# Editing an antibody against HTH-type transcriptional repressor of iron proteins A

Our target is HTH-type transcriptional repressor of iron proteins A, a bacterial protein from Pseudomonadota. The site we are looking at spans several helices and neighbouring loops.

Here is the target: MENLHLPVSQDARIRQLMEQMLAEPANKRTQAQWAQHIGMSTRSLSRTLQQQLGMSFGHWRRQLHVMLALQRLTQGVSVQSVALDLGYESASGFVTMFRKAVGKPPARYLAEKAAGGPLPSAPIAM

And here is the starting antibody Fv: VH: QVQLVQSGGEVKKPGASVKVSCKASGYTFYTYFTSWVRQAPGQGLEWMGWIHPVVGYEKYAQKVQGRVSMTIDTHTSTANMELRSLRSDDTAVYYCAKRLLGSGGGGRRYYMDVWGQGTTVTVSS VL: DVVMTQSPLSLPVTLGQPASISCRSSQSIDTEFLYDSLSWFQQRPGQSPRRLIYKVSNRDSGVPDRFSGSGSGTDFTLKISRVEAEDVGVYYCMQYYRMIQTFGGGTKVEIK

Predicted starting complex, target first:
Amino acid sequence: MENLHLPVSQDARIRQLMEQMLAEPANKRTQAQWAQHIGMSTRSLSRTLQQQLGMSFGHWRRQLHVMLALQRLTQGVSVQSVALDLGYESASGFVTMFRKAVGKPPARYLAEKAAGGPLPSAPIAM
Amino acid sequence: QVQLVQSGGEVKKPGASVKVSCKASGYTFYTYFTSWVRQAPGQGLEWMGWIHPVVGYEKYAQKVQGRVSMTIDTHTSTANMELRSLRSDDTAVYYCAKRLLGSGGGGRRYYMDVWGQGTTVTVSS
Amino acid sequence: DVVMTQSPLSLPVTLGQPASISCRSSQSIDTEFLYDSLSWFQQRPGQSPRRLIYKVSNRDSGVPDRFSGSGSGTDFTLKISRVEAEDVGVYYCMQYYRMIQTFGGGTKVEIK
């Protein structure tokens, strides 16, 4: 896998956010709503996420979605089904997010992995 | 339909370890996390922990912290729970449970909750 | 740690009559952020648990409409409008909070 990793935090409030996002990846809650839920200001949450994870809330959410999507796509689930399961209103919205995050559409990414001949090797760490 | 099939029952002595496996069969569209829940004879349900297959998050109940390990093999769709340093009060039926994403009418989504049949572990001297 | 307190412990009910099971949480529940923040499970004799209700009041697929959930804050209720013989078993509430699943002690429903 080409360096798709989801960074983690030891901060209890950030862990609560991350754990709840893992349990309900399709949720539509804003960063402000999450901040209120875990007892932080939105500014404090933004700063803490950048300091501890090196990415914004939106970036982290998109990375989670990409990792979940790739697991399902490689099992043969359609792009449309994956998009709906992750809370996107359409396949095109999901494809746009995926392309922005990965640099290419889901179908091309999977085709290039298949054409490259997958290697029976250990996963590559970041 | 999706089924979770667990390994067979076991009898163990105190101080030993047990490993219970849980294999998903049928269609598995999403595997968000796998929970392990146990039930001592005549008692209620007790959550032991969970593991997330994609991001490697794991969390264990305080009562078993340090004695339990949970793993998932996504190639075989098999979850494993190992409980070490067994004691007589670890005698229980052990269940795995998975949250799966299904579809409903009108394009709505539901998180389905699927349980294994249970694995009886008896710890006796 | 969250503590879930169920009452009654045992509930003998006449066939066709209503039943009501209470669950109190030591922690106020915010269902806006959790899909399964408060759930109800049924365990029939000799069977694995089965979820009936999620997110306080939503029935799972295939659950008869005689089962209903309600409540807010710390107090929640599962109702069976007309108990049938197949409803015999133990019922558990469960709260999901900070990655911990906490079950209530259970309520045994029996036909008298």
């Amino acid at each position: 896998m080409e360096n798709l990793h989801l960074p983690v935090s030891q901060d209890a409030r950030i862990r609560q956010l991350m754990e709840q996002m893992l349990a309900e990846p399709a949720n539509k809650r804003t960063q402000a709503q999450w901040a209120q839920h875990i007892g932080m200001s939105t500014r404090s949450l933004s700063r803490t996420l950048q300091q501890q994870l090196g990415m914004s809330f939106g970036h982290w959410r998109r990375q989670l979605h990409v990792m979940l999507a790739l697991q399902r796509l490689t099992q043969g689930v359609s792009v449309q089904s994956v998009a709906l399961d992750l809370g996107y209103e359409s396949a095109s919205g999901f494809v746009t997010m995926f392309r922005k995050a990965v640099g290419k559409p889901p179908a091309r990414y999977l085709a290039e992995k298949a054409a490259g001949g997958p290697l029976p090797s250990a996963p590559i760490a970041m | 339909q999706v089924q979770l099939v667990q390994s067979g029952g076991e009898v163990k002595k105190p101080g030993a370890s047990v490993k219970v496996s849980c294999k998903a069969s049928g269609y598995t569209f999403y595997t968000y996390f796998t929970s392990w829940v146990r039930q001592a004879p005549g008692q209620g349900l007790e959550w032991m922990g969970w593991i997330h297959p994609v991001v490697g998050y794991e969390k264990y109940a305080q009562k078993v912290q340090g004695r339990v390990s949970m793993t998932i093999d996504t190639h075989t769709s098999t979850a494993n729970m190992e409980l070490r340093s067994l004691r007589s009060d670890d005698t229980a039926v052990y269940y795995c449970a998975k949250r799966l994403l299904g579809s409903g009418g009108g394009g709505r989504r539901y998180y389905m909750d699927v349980w294994g049949q249970g694995t009886t572990v008896t710890v006796s001297s | 740690d969250v503590v879930m307190t169920q009452s009654p412990l045992s509930l003998p009910v006449t066939l066709g009559q209503p039943a009501s099971i209470s669950c109190r949480s030591s922690q106020s529940i915010d269902t806006e952020f959790l899909y399964d923040s408060l759930s109800w499970f049924q365990q029939r004799p000799g069977q694995s648990p089965r979820r009936l209700i999620y997110k306080v009041s939503n029935r799972d697929s295939g659950v008869p409409d005689r089962f209903s959930g309600s409540g807010s804050g710390t107090d929640f209720t599962l109702k069976i409008s007309r108990v049938e013989a197949e409803d015999v078993g133990v019922y558990y509430c469960m709260q999901y909070y900070r990655m911990i699943q906490t079950f209530g002690g259970g309520t045994k429903v029996e036909i008298k």

HC and LC mark the antibody's heavy and light chains, and residues without a prefix belong to the target. Numbering runs sequentially along each chain and follows no antibody scheme. All structures and effects come from computation, with nothing measured by experiment. We compare each variant with the incumbent, the best design so far.

## HC R109Y

The predicted binding outcome for HC R109Y is a wash. The arginine hydrogen-bonds to the L84 backbone and rests against D85, whereas tyrosine lies against A26. Elsewhere, HC T31 meets R72, and a like-charge encounter between HC K59 and R15 disappears. These changes may cancel, and we keep the starting design.

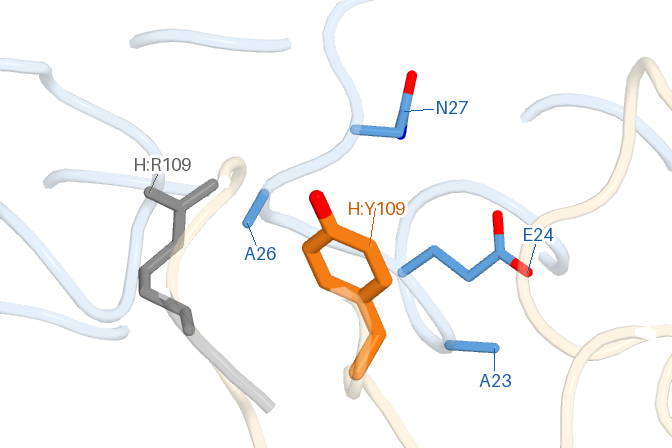
HC R109Y near A23, E24, A26 and N27, with the old binder laid onto the new pose, the old side chain gray, the new orange and target residues blue. In every panel, a dashed line is a polar contact in that particular model; a bond that most other predictions lack is treated as absent in the text.

## LC Y96D

Our model estimates that LC Y96D boosts binding, making this variant the incumbent. The tyrosine only grazes E19, and aspartate has no steady partner. LC M99 gains A23, which may help. The HC K59 encounter with R15 disappears too, but that also happens in the previous variant without a gain, so the contacts leave the cause uncertain.

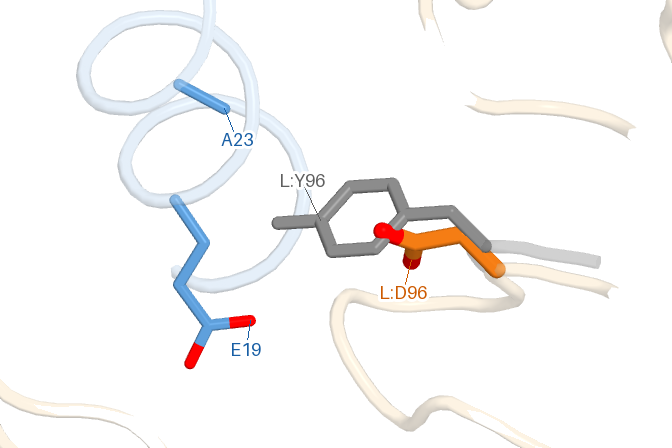
LC Y96D with target residues E19 and A23.

## HC Y30I/LC M99F

When we examine binding for HC Y30I/LC M99F, the prediction is a loss. HC Y30 leans on Q71 and Q75 and makes a backbone hydrogen bond to R72, while isoleucine merely brushes Q71 and R72. LC F99 keeps methionine's partners, E19, Q20 and A23, though LC R98 loses Q16. The missing tyrosine is a plausible cause, but we cannot separate the edits.

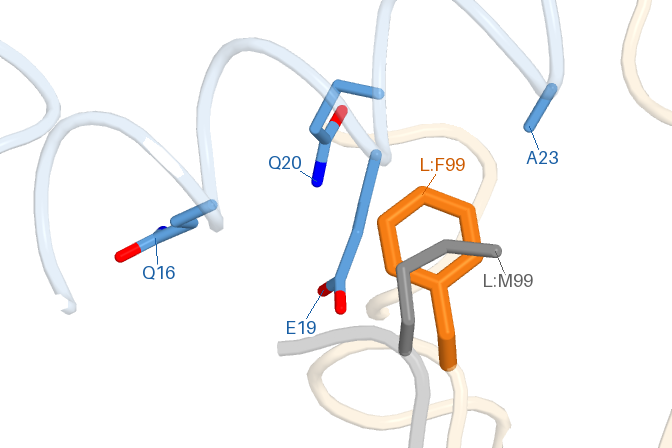
LC M99F beside Q16, E19, Q20 and A23.

## HC T31N/LC L34Y

Modelled with the target, HC T31N/LC L34Y seems about the same as a binder. Where threonine has no lasting contact, asparagine meets L68 and adds a backbone hydrogen bond to Q71. LC Y34 keeps leucine's contact with Q20 but gives up H37. Contacts are traded, and the incumbent stays.

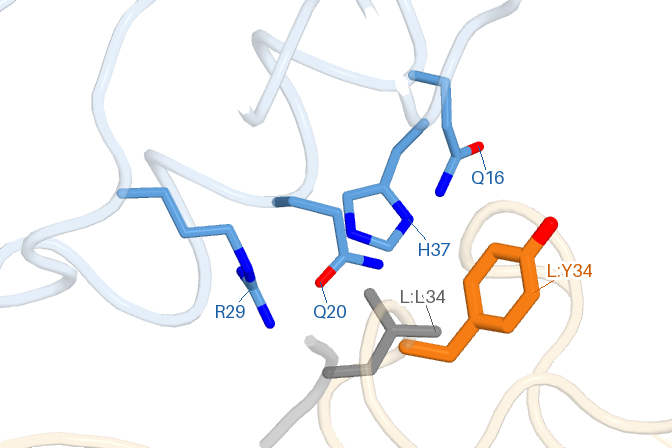
LC L34Y among Q16, Q20, R29 and H37.

## HC Y111W/LC L34M

Our model suggests that HC Y111W/LC L34M hinders recognition. The tyrosine sits against E24 and the leucine against Q20 and H37, while neither replacement holds a steady contact. Either loss could matter, and LC Y35 reaching A23 apparently does not compensate.

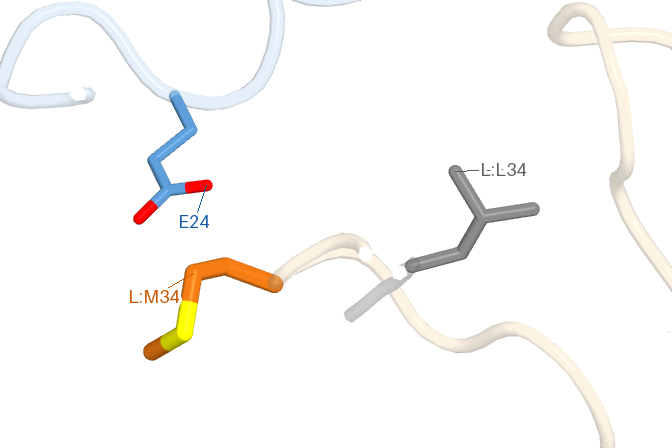
LC L34M near E24, with the old binder laid onto the new pose.

## HC Y57Q

Following HC Y57Q, the complex is predicted to be less stable. Tyrosine fits against V8, E19 and L22 and hydrogen-bonds to R15 and E19. Glutamine retains only L22. This partly greasy, partly charged surface probably suits a broad ring with a polar tip.

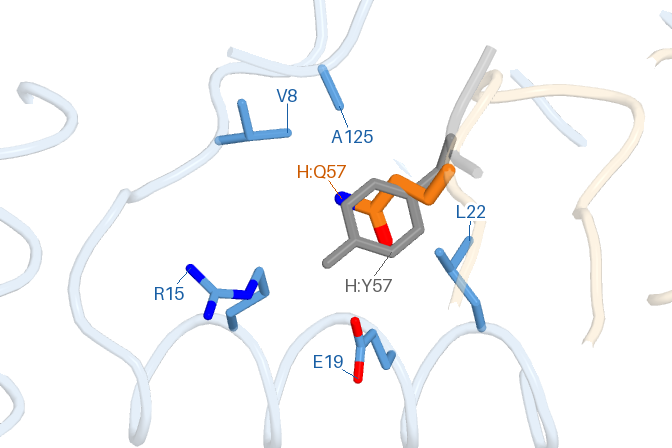
HC Y57Q with V8, R15, E19 and L22.

## HC V55A/LC L34I

Against the incumbent, the computed outcome for HC V55A/LC L34I is a draw, so neither edit is kept. Alanine gives up valine's packing with L6 and L22, only skimming V8 and A125. Isoleucine leaves Q20 and H37 and just reaches E24. Neighbours may compensate, as HC V54 trades L68 and Q71 for L22 and HC Y57 picks up M18.

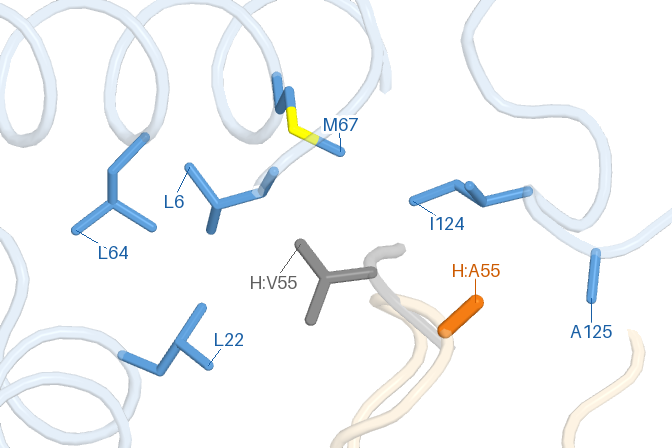
HC V55A near L6, L22, M67 and A125.

## LC D30R/LC L34A

Our model estimates that LC D30R/LC L34A greatly diminishes binding. In the incumbent, the aspartate hydrogen-bonds to H37 and the leucine touches Q20 and H37. The variant cannot be placed reliably, so we have no new contacts to read. Added positive charge near R29 and lost packing are both possible causes.

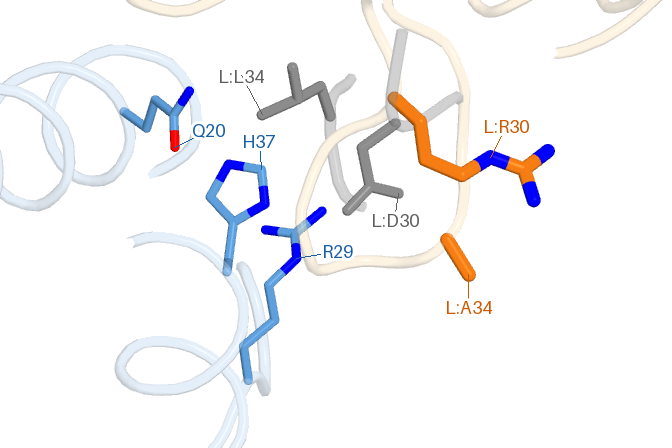
LC D30R/LC L34A laid onto the earlier design's pose, with Q20, R29 and H37.

## HC L101Y

For HC L101Y, predicted binding comes out level with the incumbent, which we keep. Tyrosine preserves leucine's contact with D85 and adds P25, while HC Y57 gains M18 and the HC E58 backbone bonds to R15. Notice that extra contacts need not improve a design.

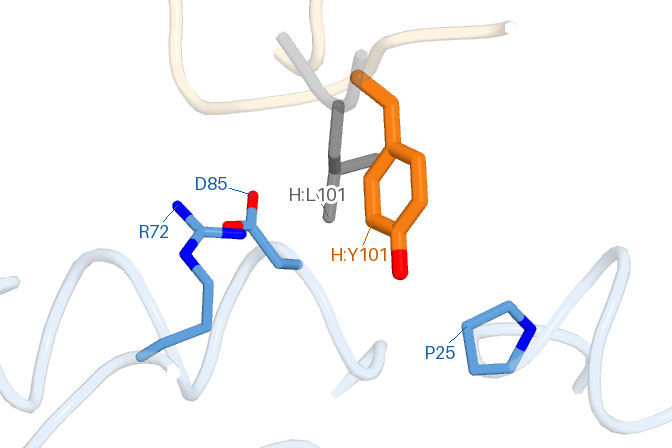
HC L101Y beside P25, R72 and D85.

## HC F33S

Modelled in complex, HC F33S appears to be a far weaker binder. Phenylalanine covers L22 and A23, and with serine no dependable arrangement emerges. A small polar side chain presumably cannot replace a ring on this nonpolar patch.

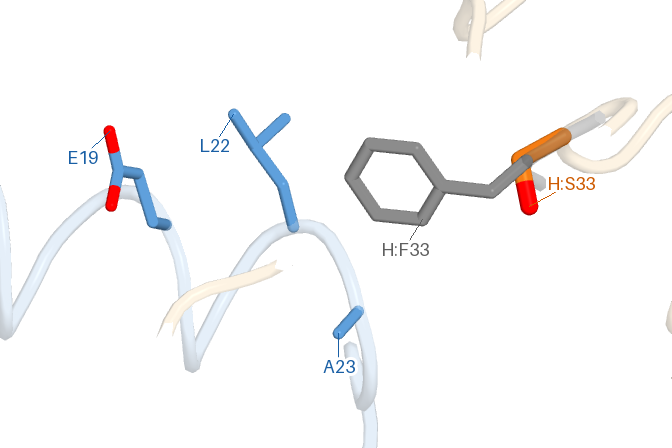
HC F33S with E19, L22 and A23.

## HC F33A/HC Y111F

Our model suggests that HC F33A/HC Y111F severely hinders recognition. We remove the ring over L22 and A23, along with the hydroxyl of the tyrosine beside E24, and the binder's placement becomes uncertain. The serine result points toward the lost ring, although HC Y111F may contribute.

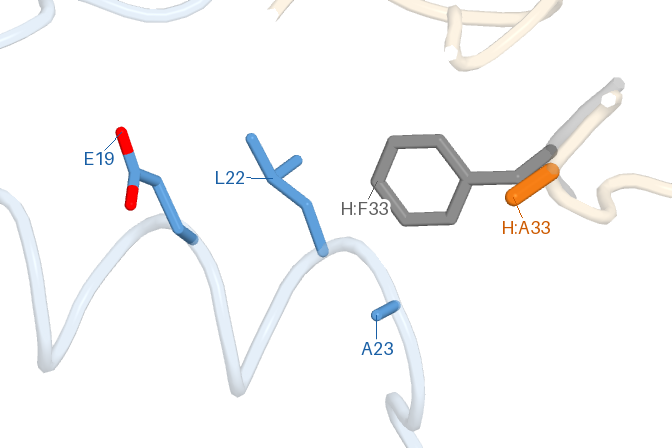
HC F33A with E19, L22 and A23.

## LC F33L

Following LC F33L, the modelled complex is less stable. This phenylalanine spans R29, Q33, W34 and H37, with a backbone hydrogen bond to R29. Leucine keeps only the packing with R29 and H37. The binder shifts, LC L34 leaves Q20 and LC Y35 leaves E24, although HC R109 gains a salt bridge with D85. The flat ring seems to help seat this loop.

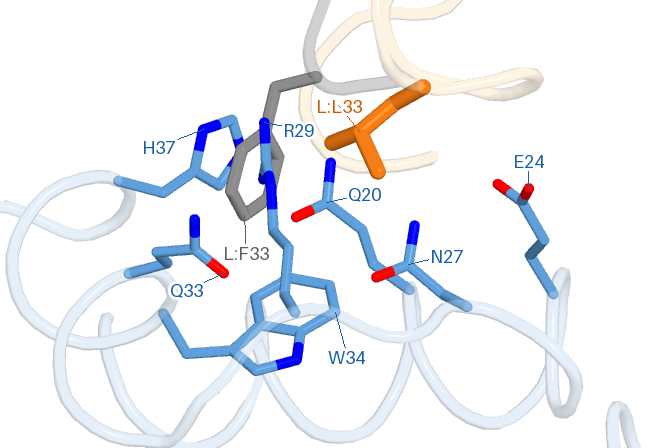
LC F33L among R29, Q33, W34 and H37.

## HC Y30I/HC V54T

The predicted binding outcome for HC Y30I/HC V54T is a loss. Isoleucine touches R72 but lacks tyrosine's backbone bond and its reach to Q71 and Q75. Threonine keeps valine's contacts with M67 and L68 and now hydrogen-bonds to Q71. Light-chain packing with Q20, E24 and W34 falls away, though LC K55 forms a salt bridge with E24. Both variants containing HC Y30I lose, which implicates that edit without isolating it.

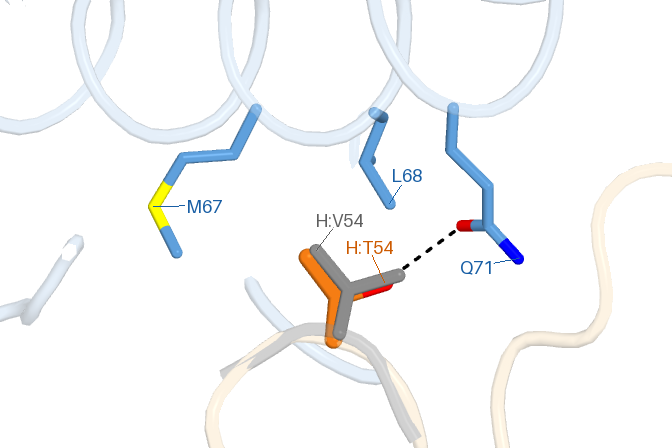
HC V54T beside M67, L68 and Q71.

## HC R99M

Our model estimates that HC R99M sharply diminishes binding. The arginine hardly reaches A23, yet methionine leaves us without a trustworthy complex. The contacts do not explain this; perhaps arginine supports the shape of its own loop.

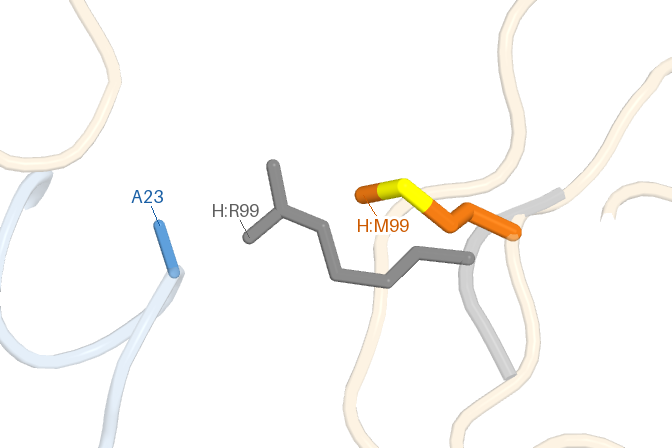
HC R99M near A23.

## LC D30Y

Examining LC D30Y, we find a predicted loss of binding. Aspartate sits against H37 and hydrogen-bonds to it, while tyrosine finds no regular partner. LC E32 now meets H37, and LC L34 loses Q20. A short acidic side chain plausibly suits this histidine better than a bulky one.

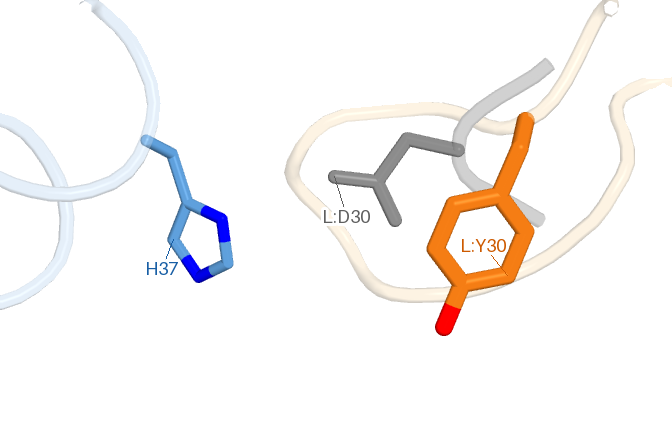
LC D30Y near H37.

## LC T31D/LC E32P

Modelled with the target, LC T31D/LC E32P seems a stronger binder and becomes the incumbent. Neither original residue has a steady contact. Now aspartate hydrogen-bonds to H37, and proline, which may stiffen the loop, lightly touches R29. HC Y57 loses its packing with E19 but bonds to the P7 backbone, and the HC E58 backbone bonds to R15. We cannot credit either edit alone.

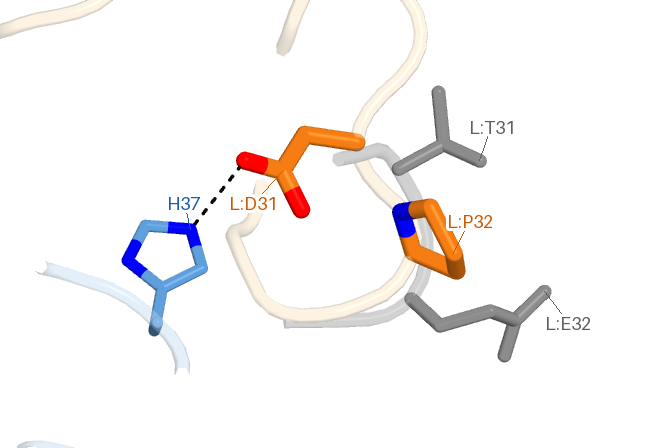
LC T31D/LC E32P near H37.

## LC T31D/LC E32P/LC Y96D together

Our best design carries LC T31D/LC E32P/LC Y96D. Its interface is modelled with confidence, and it is predicted to bind far better than the start.

Here is its sequence: VH: QVQLVQSGGEVKKPGASVKVSCKASGYTFYTYFTSWVRQAPGQGLEWMGWIHPVVGYEKYAQKVQGRVSMTIDTHTSTANMELRSLRSDDTAVYYCAKRLLGSGGGGRRYYMDVWGQGTTVTVSS VL: DVVMTQSPLSLPVTLGQPASISCRSSQSIDDPFLYDSLSWFQQRPGQSPRRLIYKVSNRDSGVPDRFSGSGSGTDFTLKISRVEAEDVGVYYCMQDYRMIQTFGGGTKVEIK

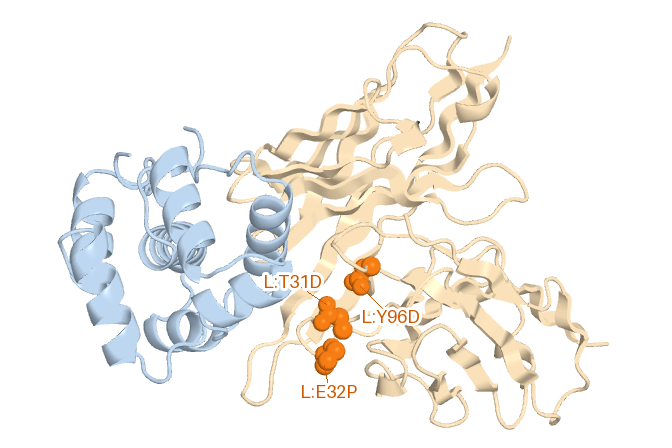
The whole final complex, with the target pale blue, the binder pale orange and the side chains of LC T31D/LC E32P/LC Y96D as orange spheres.

So what does this target want? The predictions favor aromatic rings at HC F33, over L22 and A23, and at LC F33, across R29, Q33, W34 and H37. They favor tyrosine at HC Y57, beside V8 and L22, and probably at HC Y30, along Q71 and Q75. A short acidic partner appears to suit H37, a role played first by LC D30 and, in the best design, by LC D31 with LC P32 next to it. They also favor LC D96 and HC R99, despite little direct contact.

There seems to be more freedom at HC T31, HC V55, HC L101, HC R109 and, for some replacements, LC L34. What the predictions discourage is trading the key rings for smaller side chains, putting bulky residues at LC D30, or treating HC R99 as expendable because it scarcely meets the target.